Engineer: The target is a thioredoxin domain-containing protein from Pseudomonadota, possibly a single domain of it.

Target sequence: MALMYTPDEKQNLKAPHFENLLGTDGEKYNLQKVQKESGFLVMFICNHCPYVKGIMDRLPQTMEKLQKMGFGVIAINSNDAIEYEEDNFDNMVTFAKNNKFTFPYVVDEKNIVADQYEAICTPDFFLFNADGNLEYRGRLDSSGKNPASEETVPELLNAAQEIAIGGSFSGKQIPSMGCSIKRSHSDSD

Starting minibinder: QEENREIIELLERMMRIQMARARFFFDLYMETTDEEEQEFYYRFYRSAQRFYRLLKEILERLRRQ

The two are predicted to dock like this:
């Protein structure tokens, strides 16, 4: 399991388009369906990564708050489900249900969307403003895969509030740490 | 130039105040279960949001001079 960190500097990224991604609810999703008044969050997760599981006690609630602030939210599983059966569609359906996801959880076959976003790990959070410009790429909060406490700083939520209020985020990009995305080709280049 | 710096600092302080107001009313909106209070807090949140965005536009124009 390779440990990866996302960039610590703000990137100039316009949200890459995607379409026809199958969600666990049986519906198909494109970028337009995710765009909302305040912006949208695209996150790359999987069912098995300890860094994803370690934040699941608070990730769904954070997403509900983003949705109430006027953000769209979508979770994308890009892992190779043939080699890693834990990430197959049936297990995604179970994972979304057990964690009470209020947002789509979709399949990115052959890592196409992950490559377009240059996503590198799970979890990898891309928070866009209403114009589709990346404003925050980083971790959920200061506890990482550890249990949250009263001292936990909710960095993603704070960035979302600033974006919802002012249209941009001027704070630091706090790297997310996670497991590498399991690609369809086992090319480690 | 000294005057512009002082005006910029005042604008930034006013923006922080509006950001704090917006966050405060949004938190109340999220916490209350009463629909009338929810609508009231949401309106104040949007008012603070609009005021913040106006101040930001003024600041950006001043910085371009």
């Amino acid at each position: 399991m390779a440990l990866m960190y996302t960039p610590d500097e703000k990137q100039n990224l316009k949200a890459p388009h995607f379409e026809n991604l199958l969600g666990t609810d049986g519906e198909k999703y494109n970028l337009q369906k995710v765009q909302k008044e305040s912006g949208f969050l695209v996150m790359f997760i999987c069912n098995h990564c300890p860094y994803v599981k370690g934040i699941m006690d608070r990730l769904p609630q954070t997403m509900e708050k983003l949705q109430k602030m006027g953000f769209g939210v979508i979770a994308i599983n890009s892992n190779d489900a043939i080699e890693y059966e834990e990430d197959n569609f049936d297990n995604m359906v179970t994972f979304a249900k057990n964690n009470k996801f209020t947002f789509p959880y979709v399949v990115d076959e052959k890592n196409i969307v992950a490559d377009q976003y240059e996503a590198i790990c799970t979890p990898d959070f891309f928070l866009f403003n209403a114009d589709g410009n990346l404003e925050y790429r980083g971790r959920l909060d200061s506890s990482g895969k550890n249990p949250a406490s009263e001292e936990t700083v909710p960095e993603l939520l704070n960035a979302a509030q600033e974006i919802a209020i002012g249209g941009s985020f001027s704070g630091k990009q706090i790297p997310s740490m996670g497991c590498s995305i399991k690609r369809s080709h086992s090319d480690s280049d | 130039q000294e005057e512009n710096r002082e005006i910029i600092e005042l604008l930034e302080r006013m923006m922080r105040i509006q950001m704090a107001r917006a966050r405060f009313f949004f938190d109340l909106y999220m916490e209350t279960t009463d629909e009338e209070e929810q609508e009231f807090y949401y309106r104040f949140y949007r008012s603070a949001q609009r005021f913040y965005r106006l101040l930001k536009e003024i600041l950006e124009r001043l910085r371009r001079q």

Analyst: Every structure and every effect on binding here is a computational prediction, not a measurement.

Engineer: If the starting design acquires R46S, which way does binding move?

Analyst: Downward, according to the prediction. R46, on the binder's second helix, forms a salt bridge with E37 in a target loop. Serine is short and uncharged, so it probably cannot replace that link, and the variant has no reliable placement on the target. The starting design remains the incumbent.

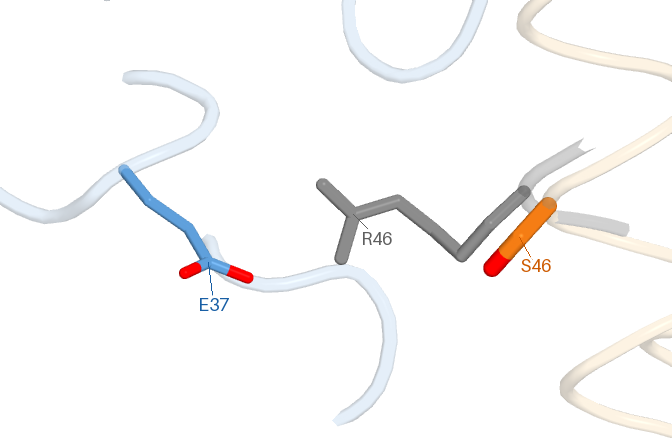
R46S beside target E37, with the old side chain in gray, the new one in orange and target residues in blue. Only one of the repeated predictions is pictured each time, with dashes for its possible hydrogen bonds; the text counts only contacts that most of the models share.

Engineer: Does the M19I/Y45L/R46Y variant bind more tightly than the incumbent?

Analyst: No, predicted binding is far weaker. In the incumbent, M19 on the first helix rests against target E162 and I165, Y45 on the second grazes A164 and I165, and R46 pairs with E37. The variant's position is uncertain. Losing the positive charge again may contribute, but the mutations cannot be judged separately.

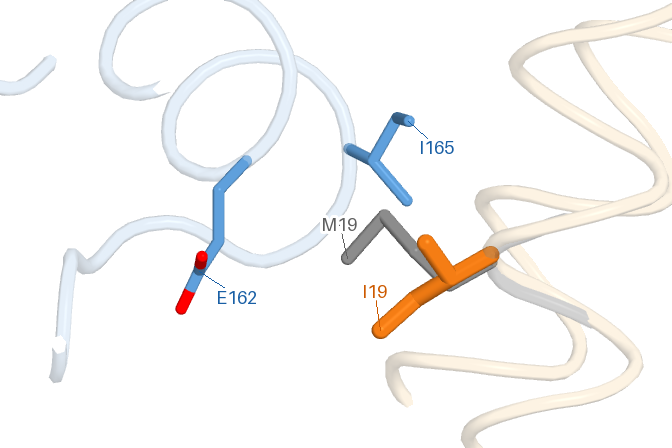
M19I near target E162 and I165, with the variant overlaid on the earlier pose.

Engineer: Predict the effect of A22M on complex formation.

Analyst: It is predicted to be strongly disfavoured. Binder A22, on the first helix, lies against target I165. With methionine there, no convincing complex emerges. I infer that the longer side chain lacks room and keeps the helix from settling against the target.

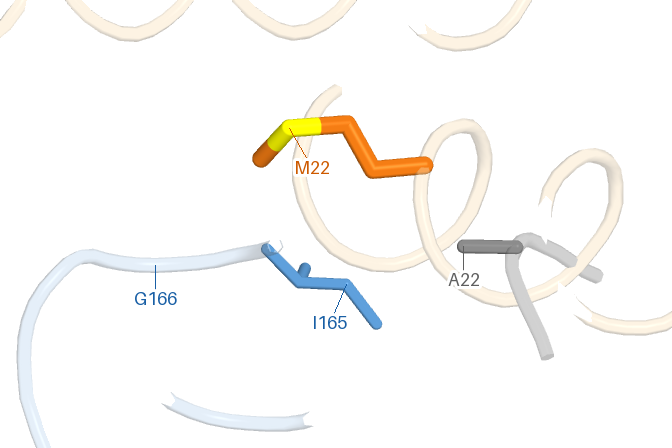
A22M with target I165 and G166.

Engineer: Suppose the incumbent takes Q49L. Where does binding go?

Analyst: Sharply downward, in the prediction. Q49 on the binder's second helix both packs against target I165 and hydrogen bonds to the backbone of A164. Leucine could offer the packing, but its side chain cannot hydrogen bond, which may be why the variant finds no dependable pose.

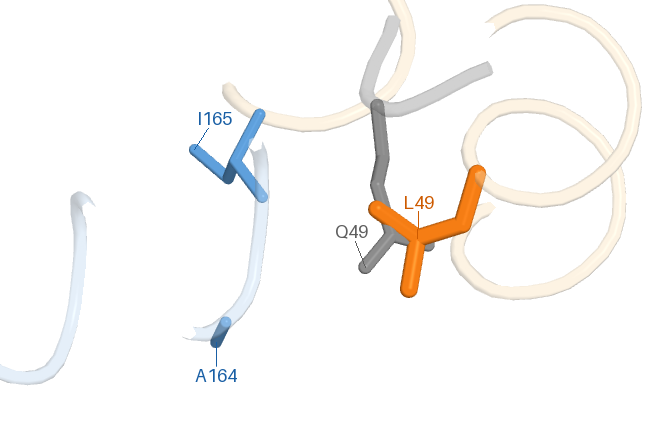
Q49L with target A164 and I165.

Engineer: Does F26T give tighter binding?

Analyst: Yes, it is predicted to bind more tightly, and it becomes the incumbent. F26, on the first helix, lies against target K68 and M69, whereas the smaller, polar threonine hydrogen bonds to Q161. Binder R23 gains a salt bridge with E162 and a hydrogen bond to the N158 backbone, and Y29 comes to rest on K68. In exchange, M30 loses its packing on K68, R53 its packing on I165, and K56 its hydrogen bond to S168. Removing the ring seems to let the helix sit differently.

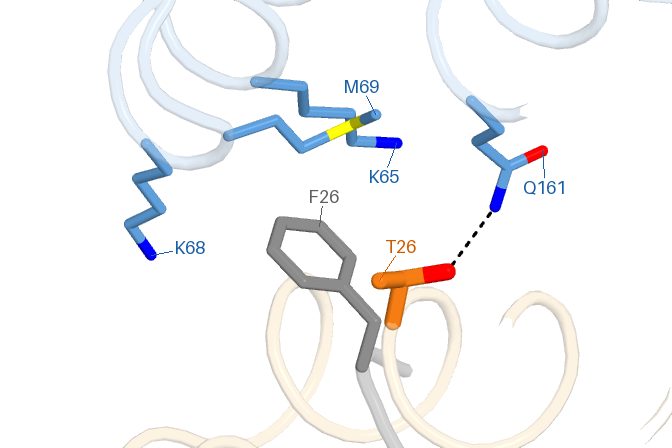
F26T among target K65, K68, M69 and Q161.

Engineer: What does D27E do to complex formation?

Analyst: It is predicted to disfavour it strongly. Binder D27, on the first helix, hydrogen bonds to target Q161, while glutamate holds no lasting contact. T26 also loses Q161, R23 loses the N158 backbone, and M19 leaves E162, although K56 regains S168. The charge is unchanged, so the extra length probably upsets the fit around Q161.

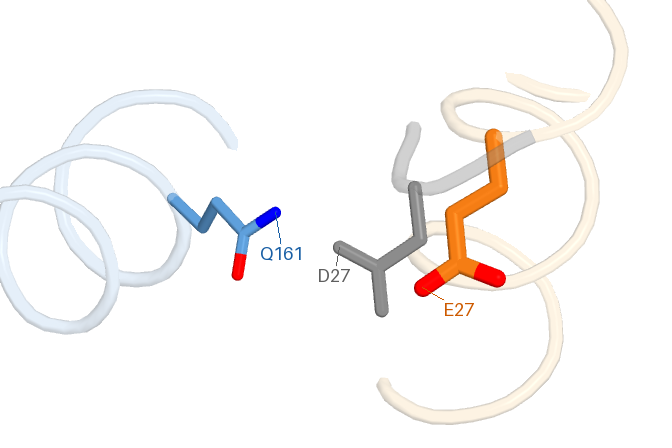
D27E beside target Q161.

Engineer: If the incumbent acquires R23K/E31K/R53M, which way does binding move?

Analyst: Far downward, by prediction, with no trustworthy pose. On the incumbent's first helix, R23 engages target N158, Q161 and E162, and E31 forms a salt bridge with K65. On the second, R53 hydrogen bonds to the backbone of A164 and I165. E31K puts like charges together and R53M removes a hydrogen bond donor. Either could hurt, but no mutation is isolated here.

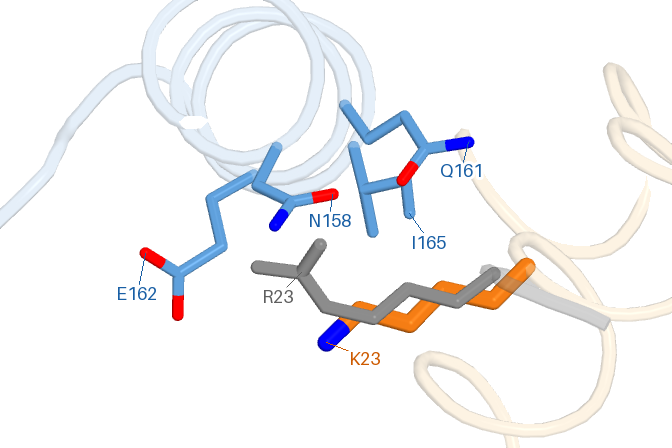
R23K with target N158, Q161, E162 and I165.

Engineer: Is the Y29R variant a tighter binder?

Analyst: No, it is expected to bind much more weakly. Y29, on the binder's first helix, packs against target K68, and an aromatic ring suits the hydrocarbon stretch of a lysine. Arginine brings a positive charge close to another, a plausible reason why the variant cannot be placed with confidence.

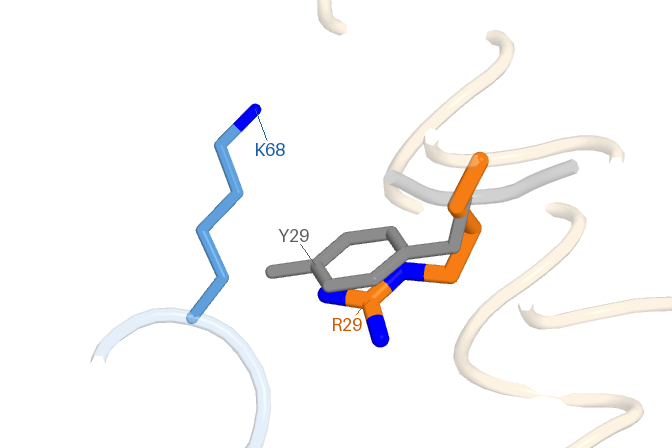
Y29R near target K68, with the variant overlaid on the earlier pose.

Engineer: Predict the outcome of R5E/R23K/K56L on complex formation.

Analyst: It is predicted to be favoured, and all three mutations join the incumbent. Binder position 5 has no persistent target contact before or after. K23 keeps the salt bridge with E162 and packs against Q161 and E162, giving up arginine's hydrogen bonds to N158 and Q161. On the second helix, L56 only brushes G166, whose backbone K56 hydrogen bonds to. These contacts do not explain the gain or show which mutation supplies it. Lysine is evidently acceptable at 23, which shifts suspicion for the earlier loss toward E31K or R53M.

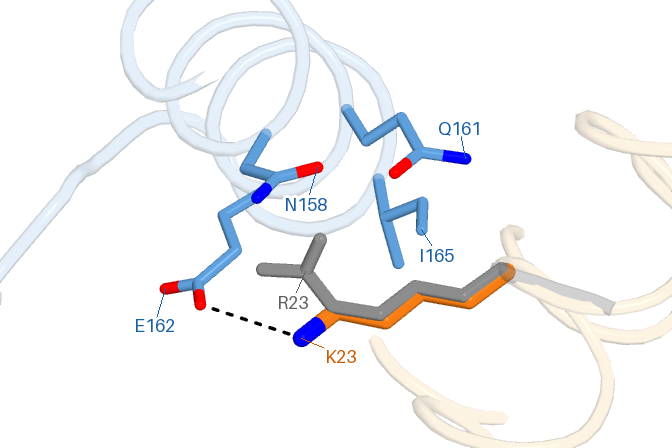
R23K alongside target N158, Q161, E162 and I165.

Engineer: With Q49K added, where does binding go?

Analyst: Downward, the prediction says. Like glutamine, the binder's lysine hydrogen bonds to the target's A164 backbone and packs against I165, so the contacts leave the drop unexplained. Together with Q49L, it suggests that neither packing nor simply having a donor is enough to match glutamine.

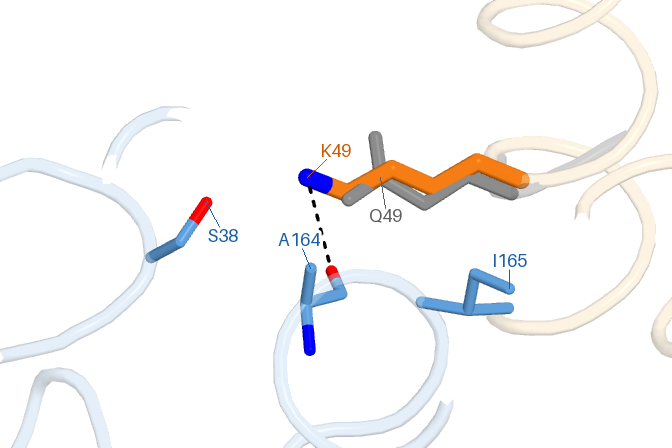
Q49K with target S38, A164 and I165.

Engineer: Does K23I/F24K/R46M bind more tightly than the incumbent?

Analyst: No, computed binding is far weaker, and the pose is unresolved. Binder F24 has no regular contact with the target, but K23 pairs with E162 and R46 with E37. Their hydrophobic replacements can form neither salt bridge. That is a likely cost, though the share of each mutation is unknown.

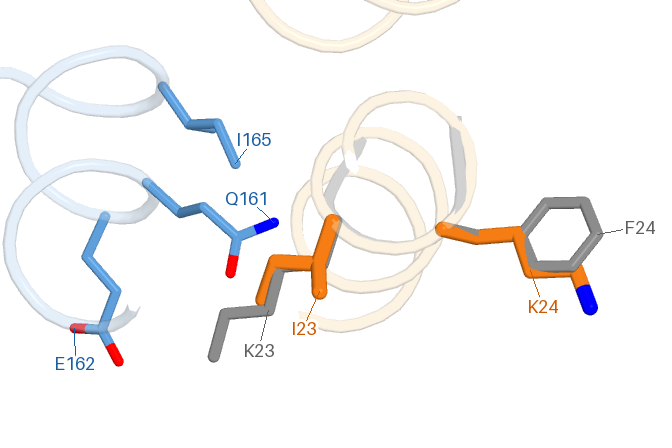
K23I and F24K near target Q161, E162 and I165, with the variant overlaid on the earlier pose.

Engineer: How does T26F affect complex formation?

Analyst: It is predicted to be strongly disfavoured. The restored phenylalanine packs against target K68 and M69 again, at the expense of threonine's hydrogen bond to Q161. Binder Y29 loses both its packing and its backbone hydrogen bond with K68, and M30 shifts from M69 to K68. This supports the idea that a bulky ring here displaces useful neighbouring contacts.

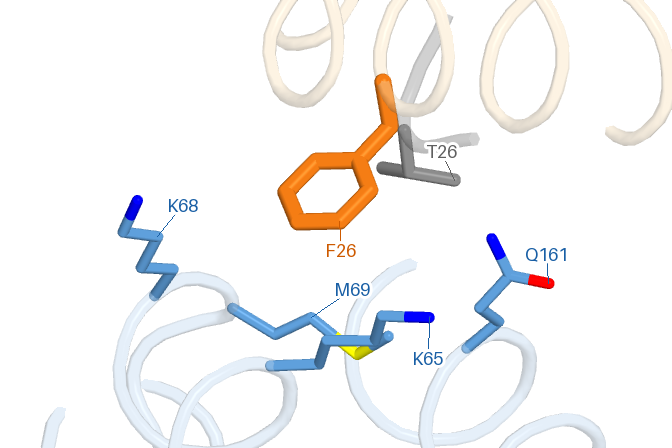
T26F among target K65, K68, M69 and Q161.

Engineer: If the incumbent acquires M30D, which way does binding move?

Analyst: Steeply downward, as modelled. M30, on the binder's first helix, nestles against target K65 and M69, and its backbone hydrogen bonds to K68. Aspartate might seem a match for those lysines, yet no credible pose results. A short, charged side chain probably cannot replace methionine's nonpolar packing.

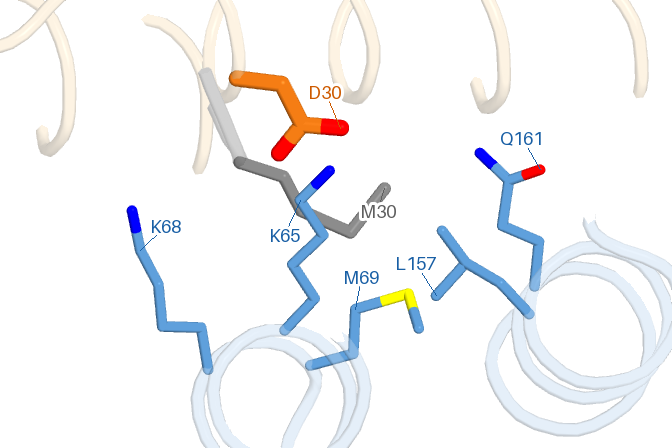
M30D near target K65, K68, M69, L157 and Q161, with the variant overlaid on the earlier pose.

Engineer: Does A22G bind more tightly?

Analyst: Yes, tighter binding is predicted, and A22G is carried forward. Alanine presses against target I165, while glycine scarcely meets it. No new bond at this position explains the gain, and glycine usually costs helix stability. Given the A22M result, I infer that space is tight here and that removing the methyl group eases the fit.

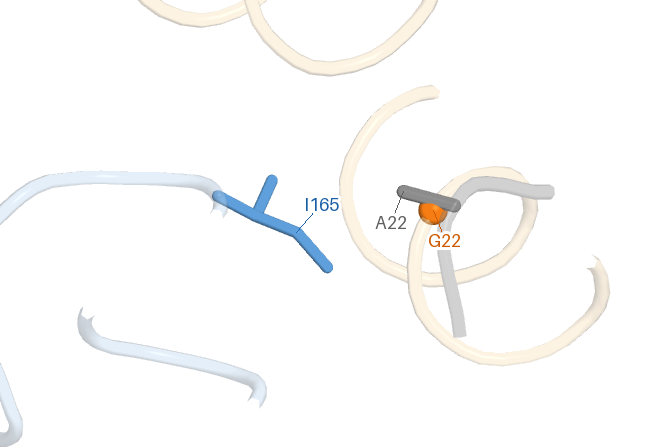
A22G beside target I165.

Engineer: Predict what M14K does to complex formation.

Analyst: It is predicted to be strongly disfavoured, with no well-defined pose. M14, on the binder's first helix, has no sustained contact with the target, so the interface offers no explanation. Methionine may support the binder's own fold in a way that a charged lysine cannot, but that is conjecture.

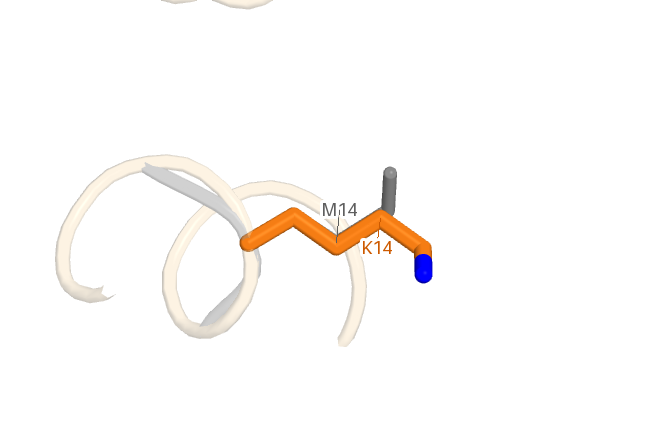
M14K, with the variant overlaid on the earlier pose and no target residue close enough to draw.

Engineer: And if the incumbent takes I17V/T26F/M30D, where does binding go?

Analyst: Far downward, in the prediction. Binder position 17 stays clear of the target. F26 packs against K68 and M69, replacing a threonine that touches M69 and hydrogen bonds to Q161. D30 forms salt bridges with K65 and K68, but gives up methionine's packing against K65, M69, L157 and Q161. Elsewhere, Y45 gains packing and a backbone hydrogen bond with M69, and Q49 bonds to S38, while K23 loses its packing on E162 and R53 its bond to the I165 backbone. T26F and M30D each hurt alone, and the new contacts apparently do not compensate.

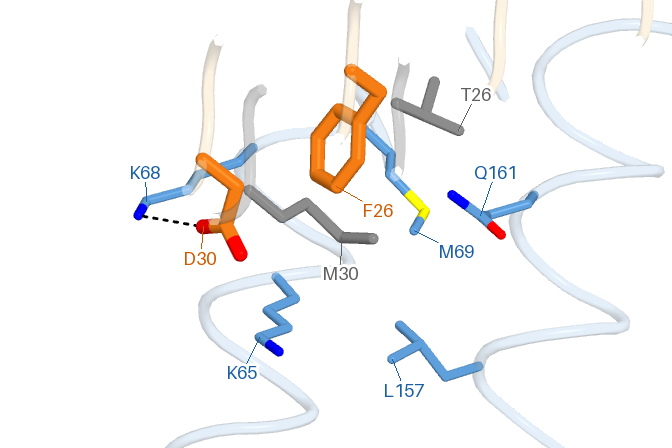
M30D and T26F among target K65, K68, M69, L157 and Q161.

Engineer: Which design is best overall?

Analyst: The incumbent carrying R5E/A22G/R23K/F26T/K56L. Its modelled interface is confident, and it is predicted to bind far better than the starting design.

Final sequence: QEENEEIIELLERMMRIQMARGKFFTDLYMETTDEEEQEFYYRFYRSAQRFYRLLLEILERLRRQ

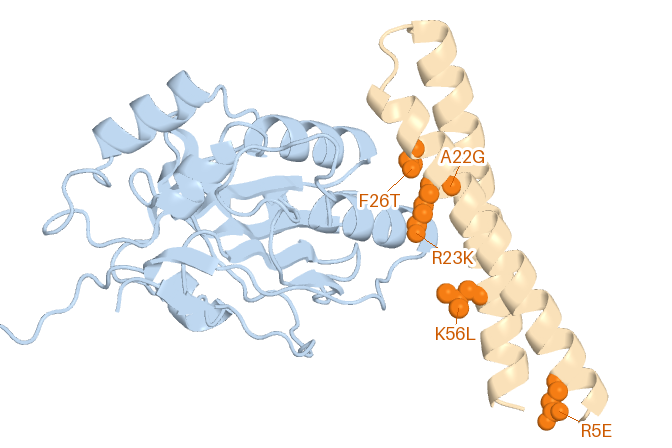
The whole final complex, with the target in pale blue, the binder in pale orange and side chains that differ from the start as orange spheres.

Engineer: What does this target want from a binder?

Analyst: The predictions favour a close fit around target I165, with binder M19, Y45, Q49 and Y52 packing against it and as little bulk as possible at 22. Glutamine at 49 and arginine at 53 supply hydrogen bonds to the backbone at the end of that target helix. Target Q161 suits short polar partners, T26 and D27. Binder Y29 provides a ring against K68, and M30 a flexible nonpolar chain across K65, M69, L157 and Q161. Opposite charges complete the interface: binder K23 with E162, R46 with E37, and E31 with K65, although the roles of M19, E31, Y45, Y52 and R53 rest on modelled contacts more than on isolated mutations.

The predictions argue against bulk at 22 or 26, a longer acid at 27, leucine or lysine at 49, and losing the charge at 46. They also disfavour the charged replacements tried at 29 and 30, even where salt bridges form, and lysine at 14, although that position lies away from the target.